The target was an anti-anti-sigma factor from a Gallionellaceae bacterium: MSAAFARMHRQNEMPFNLQETHMSIHTQLQDDKARITVSERFDSSLYQHFKRAYAPLLDKHAVRHIEVDVSQVDYLDSAALGMLVLLNESAKNANKSMSLISIPGPVANVLKIANVDKLFSINLPSGVKLNLRDQ

The starting binder was a nanobody of 119 residues: EVQLQESGGGLVQAGGSLRLSCAASGRTSRLAAIGWFRQAPGKEREFVAEIALIIDFPYYADSVKGRFTISRDNAKNTVYLQMNSLKPEDTAVYYCAAIPFSTARYDYWGQGTQVTVSS

The site lay across target helices, where Tyr47, Tyr54, Ala79 and Met83 offered surfaces for packing and Lys51, Asp59 and Glu89 carried charges. The nanobody met it mainly through two loops, CDR2 and CDR3. Residues were numbered sequentially along each chain, without an antibody scheme. Every structure and every effect on binding was predicted by a model that scored the interface; nothing was measured.

## Phe57 to Ser

The first mutant changed binder Phe57 to Ser, in CDR2, and was far inferior to the start by the score. The ring had rested on target Ser78 and Ala79, and with serine the binder could not be placed reliably. Serine was probably too short to cover that patch.

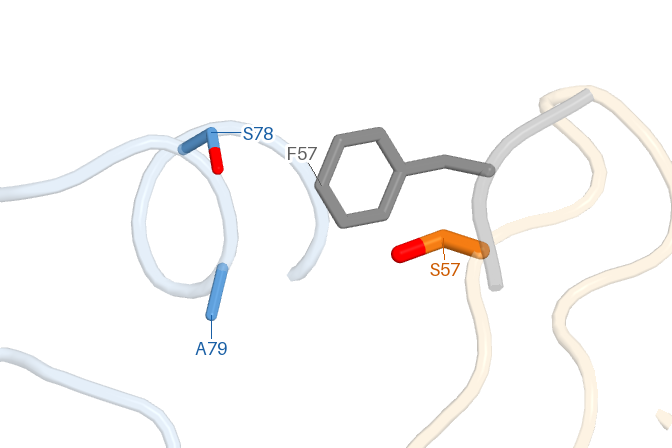
Binder Phe57 to Ser beside target Ser78 and Ala79, with the old side chain gray, the new one orange and target residues blue. These views use one predicted model apiece and draw its polar contacts as dashes; a bond that most other predictions lack is treated as absent in the text.

## Arg30 to Tyr

Changing Arg30 to Tyr in CDR1 was strongly disfavored by the calculation. The arginine had only grazed target Asn93, yet the mutant had no dependable pose. So faint a contact did not explain the loss.

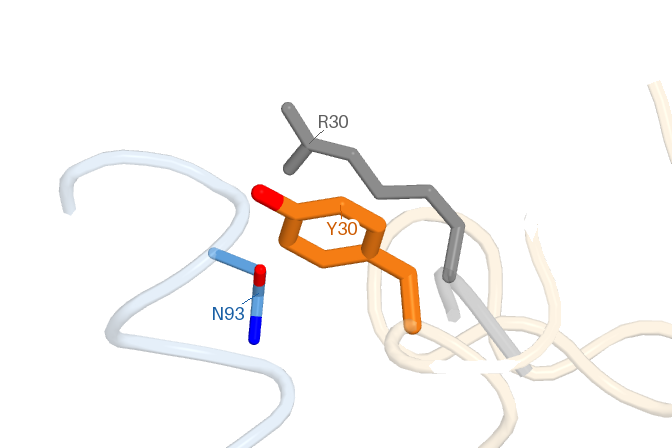
Binder Arg30 to Tyr, with target Asn93.

## Ala104 to Tyr

With Ala104 to Tyr in CDR3, the modelled interface deteriorated sharply. Alanine's methyl group had fitted against target Tyr54 and Ala55, whereas the mutant's position was uncertain. There may have been no room for a ring.

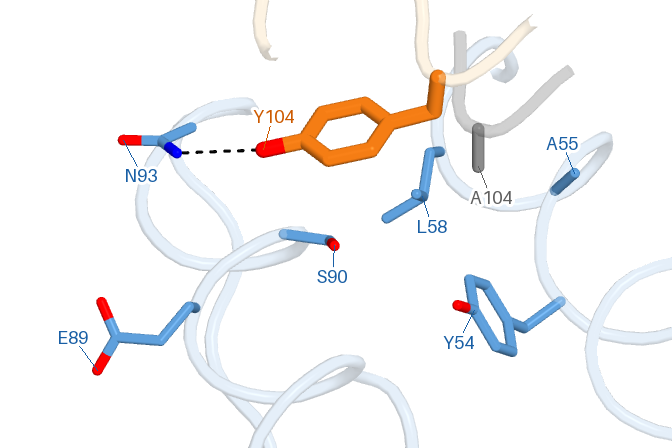
Binder Ala104 to Tyr among target Tyr54, Ala55, Leu58, Glu89, Ser90 and Asn93.

## Phe57 to Ile

Back in CDR2, Phe57 to Ile was inferior to the start by the score. Where the ring had packed against target Ser78 and Ala79, isoleucine only brushed them and Gly82. Binder Ile54 gained packing on target Glu89, but binder Tyr106 lost its hydrogen bond to target Gln48. Being hydrophobic was apparently not enough without sufficient reach.

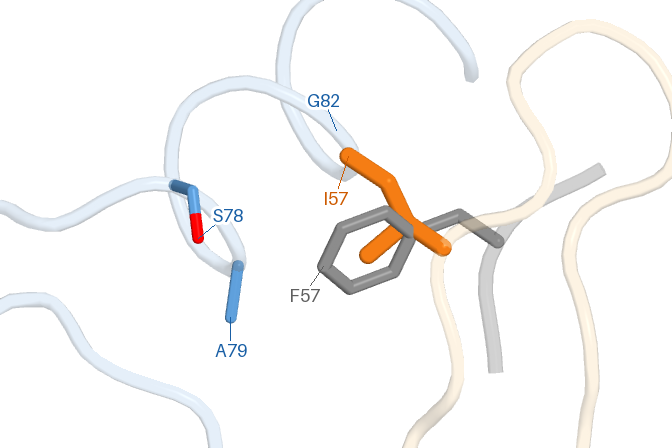
Binder Phe57 to Ile near target Ser78, Ala79 and Gly82.

## Ile55 to Lys

The calculation heavily disfavored Ile55 to Lys, also in CDR2. Isoleucine had lain against target Gly82 and Val85, and lysine gave no convincing complex, plausibly because burying a charge on a nonpolar patch is costly. The start remained the best design so far.

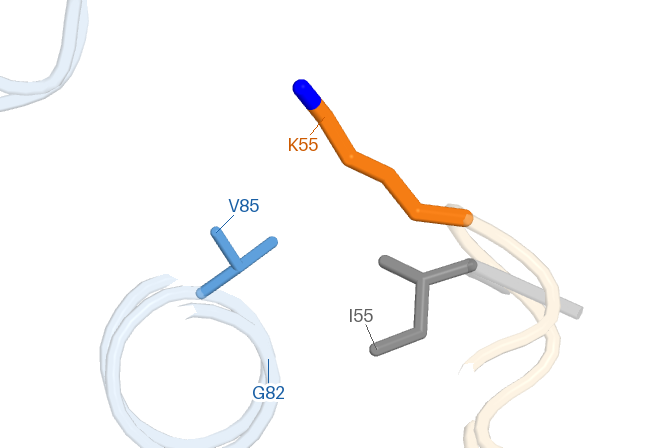
Binder Ile55 to Lys, with target Gly82 and Val85.

## Phe57 to Tyr and Phe101 to Ile

This mutant combined Phe57 to Tyr in CDR2 with Phe101 to Ile in CDR3, and the modelled interface improved. Tyrosine, the same ring with a hydroxyl added, kept the packing on target Ser78 and Ala79 while gaining hydrogen bonds to Ser78 and the Ala79 backbone. Isoleucine preserved phenylalanine's packing on target Glu89, Ser90 and Asn93, and its own backbone now hydrogen-bonded to Ser90.

Elsewhere, binder Ile54 and Ile55 settled onto target Leu86, with Ile54 also reaching target Glu89. Neither change could be credited alone, and both were carried forward in the best design so far.

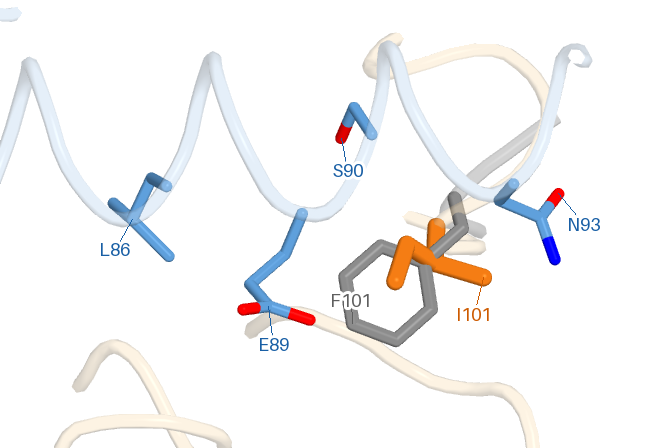
Binder Phe101 to Ile beside target Leu86, Glu89, Ser90 and Asn93.

## Glu50 to Arg

By the score, Glu50 to Arg in CDR2 was far inferior to the best design so far. Glutamate had formed a salt bridge with target Lys51, besides packing against and hydrogen-bonding to target Tyr47. The mutant found no reliable placement, consistent with repulsion between arginine and that lysine.

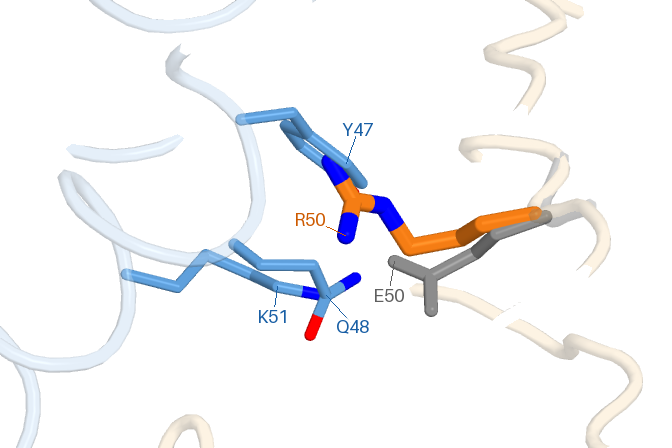
Binder Glu50 to Arg, overlaid on the earlier pose, with target Tyr47, Gln48 and Lys51.

## Ala104 to Gly

Ala104 to Gly in CDR3 was disfavored by the calculation. Packing on target Tyr54 and Ala55 gave way to glancing contact with target Ala55 and Leu58, and binder Ala52, Ile54 and Ile55 all lost their packing on target Leu86. Together with the tyrosine result, this suggested a small space that a methyl group filled well.

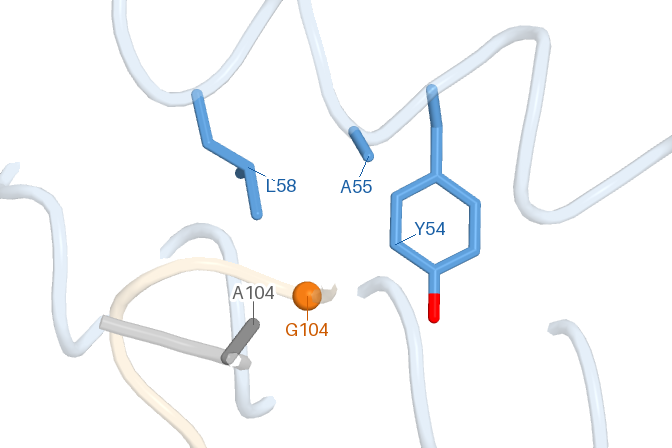
Binder Ala104 to Gly, with target Tyr54, Ala55 and Leu58.

## Ala52 to Glu and Ile101 to Val

When Ala52 to Glu in CDR2 accompanied Ile101 to Val in CDR3, the modelled interface deteriorated greatly. Alanine had packed on target Leu86, and isoleucine on target Glu89, Ser90 and Asn93, but no trustworthy pose remained. A charge beside leucine, a shorter side chain at 101, or both could have been responsible.

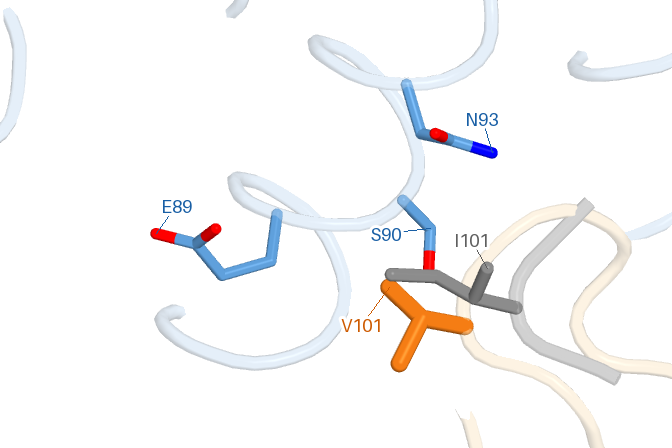
Binder Ile101 to Val near target Glu89, Ser90 and Asn93.

## Arg30 to Tyr on a different background

Arg30 to Tyr returned, now alongside binder Tyr57 and Ile101, and was again far inferior by the score. Here the arginine had no consistent target contact, yet replacing it left the binder's position unresolved. The contacts offered no explanation, although an effect on the shape of CDR1 was conceivable.

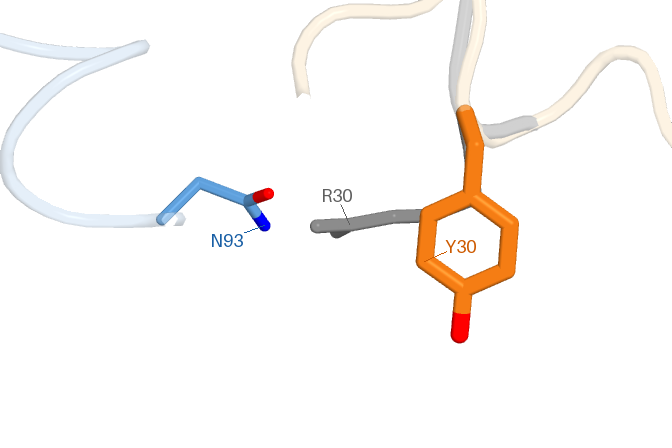
Binder Arg30 to Tyr, overlaid on the earlier pose, with target Asn93.

## Ala33 to Trp and Tyr57 to Val

Pairing Ala33 to Trp in CDR1 with Tyr57 to Val in CDR2 was strongly disfavored by the calculation. Alanine had just reached target Tyr47, while tyrosine had engaged target Ser78 and Ala79. The mutant could not be placed with confidence. Tryptophan may have crowded the interface and valine may have fallen short, but their effects were not separated.

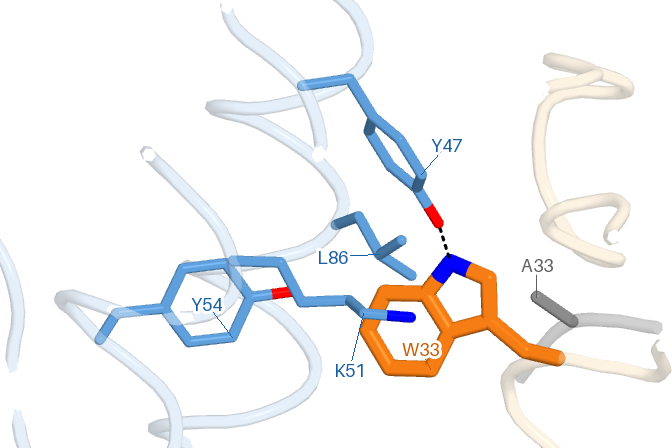
Binder Ala33 to Trp among target Tyr47, Lys51, Tyr54 and Leu86.

## Thr103 to Met

Thr103 to Met in CDR3 made the modelled interface deteriorate severely. Threonine had merely skimmed target Ala55 and Leu58, and methionine yielded no clear binding arrangement. Those light contacts did not account for the result.

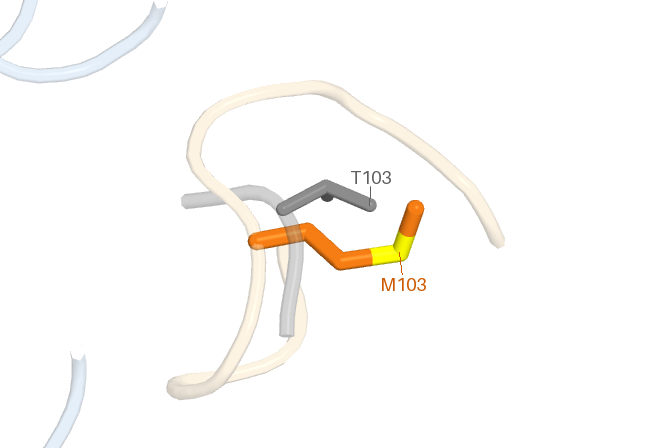
Binder Thr103 to Met, with no target residue near enough to draw.

## Ile99 to Arg and Ala104 to Val

A mutant carrying Ile99 to Arg and Ala104 to Val, both in CDR3, was far inferior by the score. Isoleucine had leaned on target Lys51, and alanine on target Tyr54 and Ala55; afterward the pose was uncertain. Arginine might have repelled the lysine, or valine might have overfilled alanine's space.

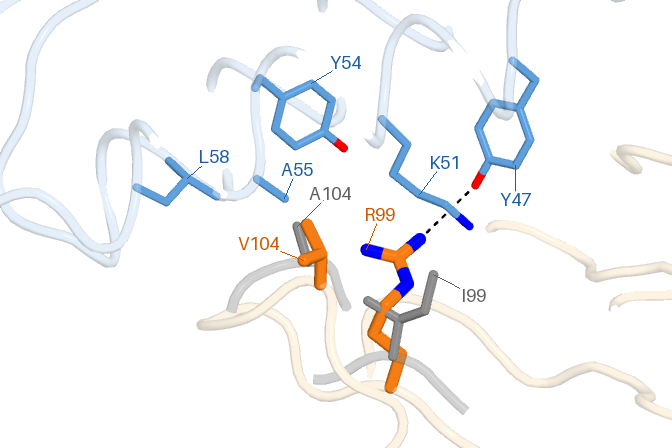
Binder Ile99 to Arg and Ala104 to Val, with target Tyr47, Lys51, Tyr54, Ala55 and Leu58.

## Ser102 to Met and Ala104 to Val

Ser102 to Met together with Ala104 to Val, again in CDR3, was heavily disfavored by the calculation. Serine had made only marginal contact with target Leu58 and Asn93, and no dependable complex emerged. Valine's presence in both this mutant and the previous one hinted at crowding near target Tyr54 and Ala55, but it was never tested alone.

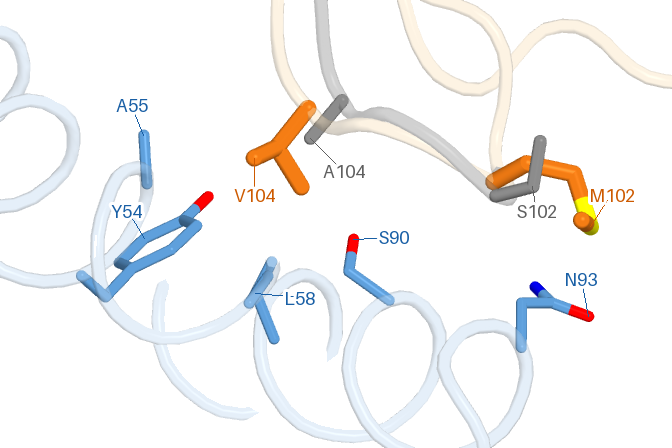
Binder Ser102 to Met and Ala104 to Val, with target Tyr54, Ala55, Leu58, Ser90 and Asn93.

## Arg30 to Tyr and Glu50 to Pro

With Arg30 to Tyr in CDR1 and Glu50 to Pro in CDR2, the modelled interface deteriorated sharply. Proline removed the side chain that had engaged target Tyr47 and Lys51, and the binder had no settled placement. Since Arg30 to Tyr alone had already caused a large drop, proline's share was unknown.

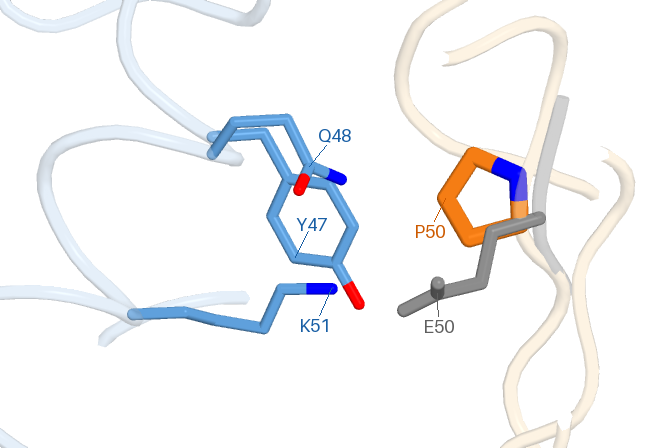
Binder Glu50 to Pro, overlaid on the earlier pose, with target Tyr47, Gln48 and Lys51.

## Ile99 to Asp

Ile99 to Asp in CDR3 was superior by the score and joined Tyr57 and Ile101 in the best design so far. Packing against target Lys51 became a salt bridge, suggesting that an opposite charge suited this lysine better than a hydrocarbon did.

The pose also shifted. Binder Arg30 formed a salt bridge with target Glu89, and binder Ala32 met target Leu86. Binder Glu50 traded its contacts with target Tyr47 for a hydrogen bond to target Gln48, on which binder Phe47 no longer packed.

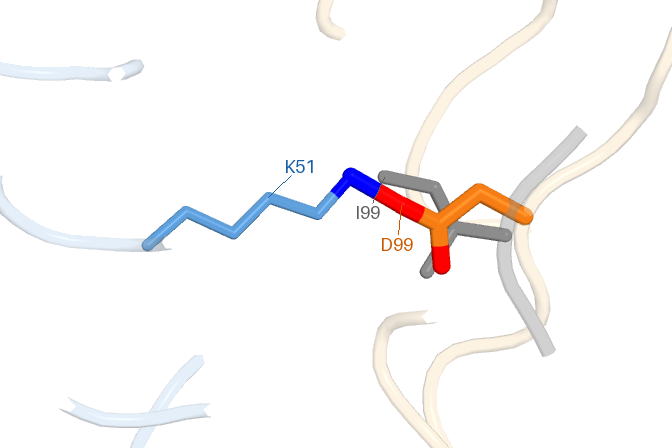
Binder Ile99 to Asp beside target Lys51.

## Glu50 to Asp

Glu50 to Asp in CDR2 was favored by the calculation and was also carried forward. Glutamate had been hydrogen-bonded to target Gln48; aspartate instead packed against and hydrogen-bonded to target Tyr47 and formed a salt bridge with target Lys51.

As the pose shifted again, binder Arg30 and Ala32 lost their new contacts, binder Phe47 packed on target Tyr47 and Gln48, and binder Ala52 moved from target Tyr47 to Leu86. The shorter acid perhaps shared the lysine more comfortably with binder Asp99.

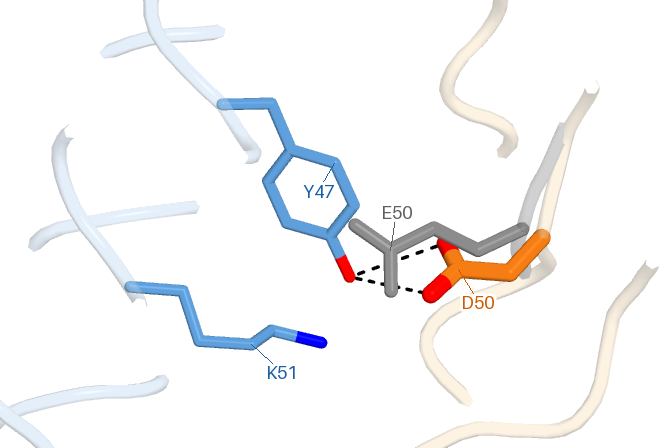
Binder Glu50 to Asp, with the old binder overlaid on the new pose, beside target Tyr47 and Lys51.

## Tyr57 to Arg and Ile101 to Met

Tyr57 to Arg in CDR2 with Ile101 to Met in CDR3 left the score essentially unchanged, and neither was kept. Arginine still packed on target Ala79 but lacked the hydrogen bond to target Ser78. Methionine retained the packing on target Glu89, Ser90 and Asn93 and the backbone hydrogen bond to Ser90. Both positions seemed to tolerate long, flexible side chains, at least in combination.

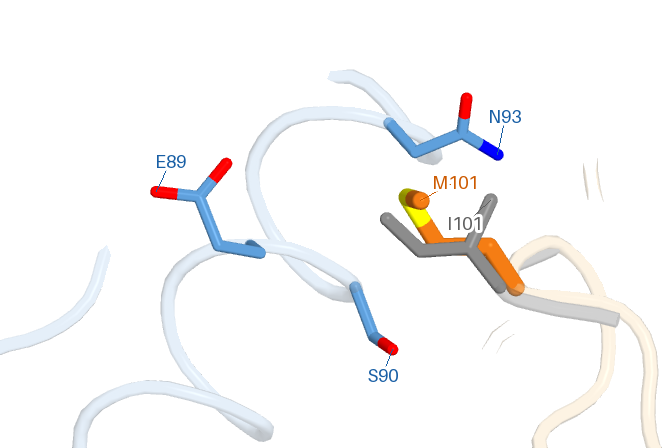
Binder Ile101 to Met near target Glu89, Ser90 and Asn93.

## The resulting design

The best design overall had this sequence: EVQLQESGGGLVQAGGSLRLSCAASGRTSRLAAIGWFRQAPGKEREFVADIALIIDYPYYADSVKGRFTISRDNAKNTVYLQMNSLKPEDTAVYYCAADPISTARYDYWGQGTQVTVSS

It carried Glu50 to Asp, Phe57 to Tyr, Ile99 to Asp and Phe101 to Ile. It was far superior to the start by the score, and its interface was predicted with confidence.

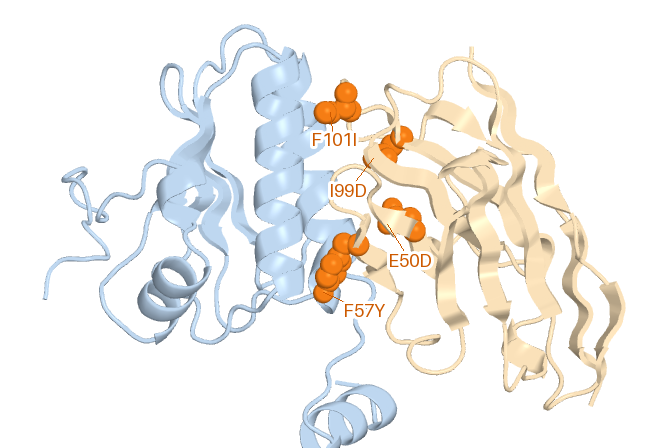
The final complex, with the target pale blue, the binder pale orange and side chains that differed from the start as orange spheres.

The predictions favored short acids at binder positions 50 and 99, both paired with target Lys51. At binder 57 they preferred a side chain long enough to pack on target Ala79, with tyrosine also hydrogen-bonding to target Ser78. Binder 101 accommodated sizeable nonpolar residues against target Glu89, Ser90 and Asn93, while alanine suited binder 104 best among those tried. Nonpolar binder Ala52, Ile54 and Ile55 covered the patch around target Leu86.

Other modelled contacts came from binder residues that were never varied: Phe47 with target Tyr47 and Gln48, Tyr59 with target Tyr47, Ala79 and Met83, Lys65 with target Ser44, Arg105 with target Asp59, and Tyr106 with target Gln48 and Lys51.

The calculation disfavored positive charge facing target Lys51 and, elsewhere on the binder, lysine at 55, shorter side chains at 57, and either a ring or glycine at 104. It also strongly disfavored tyrosine at binder 30 and methionine at binder 103, so scant contact with the target did not make a residue safe to replace.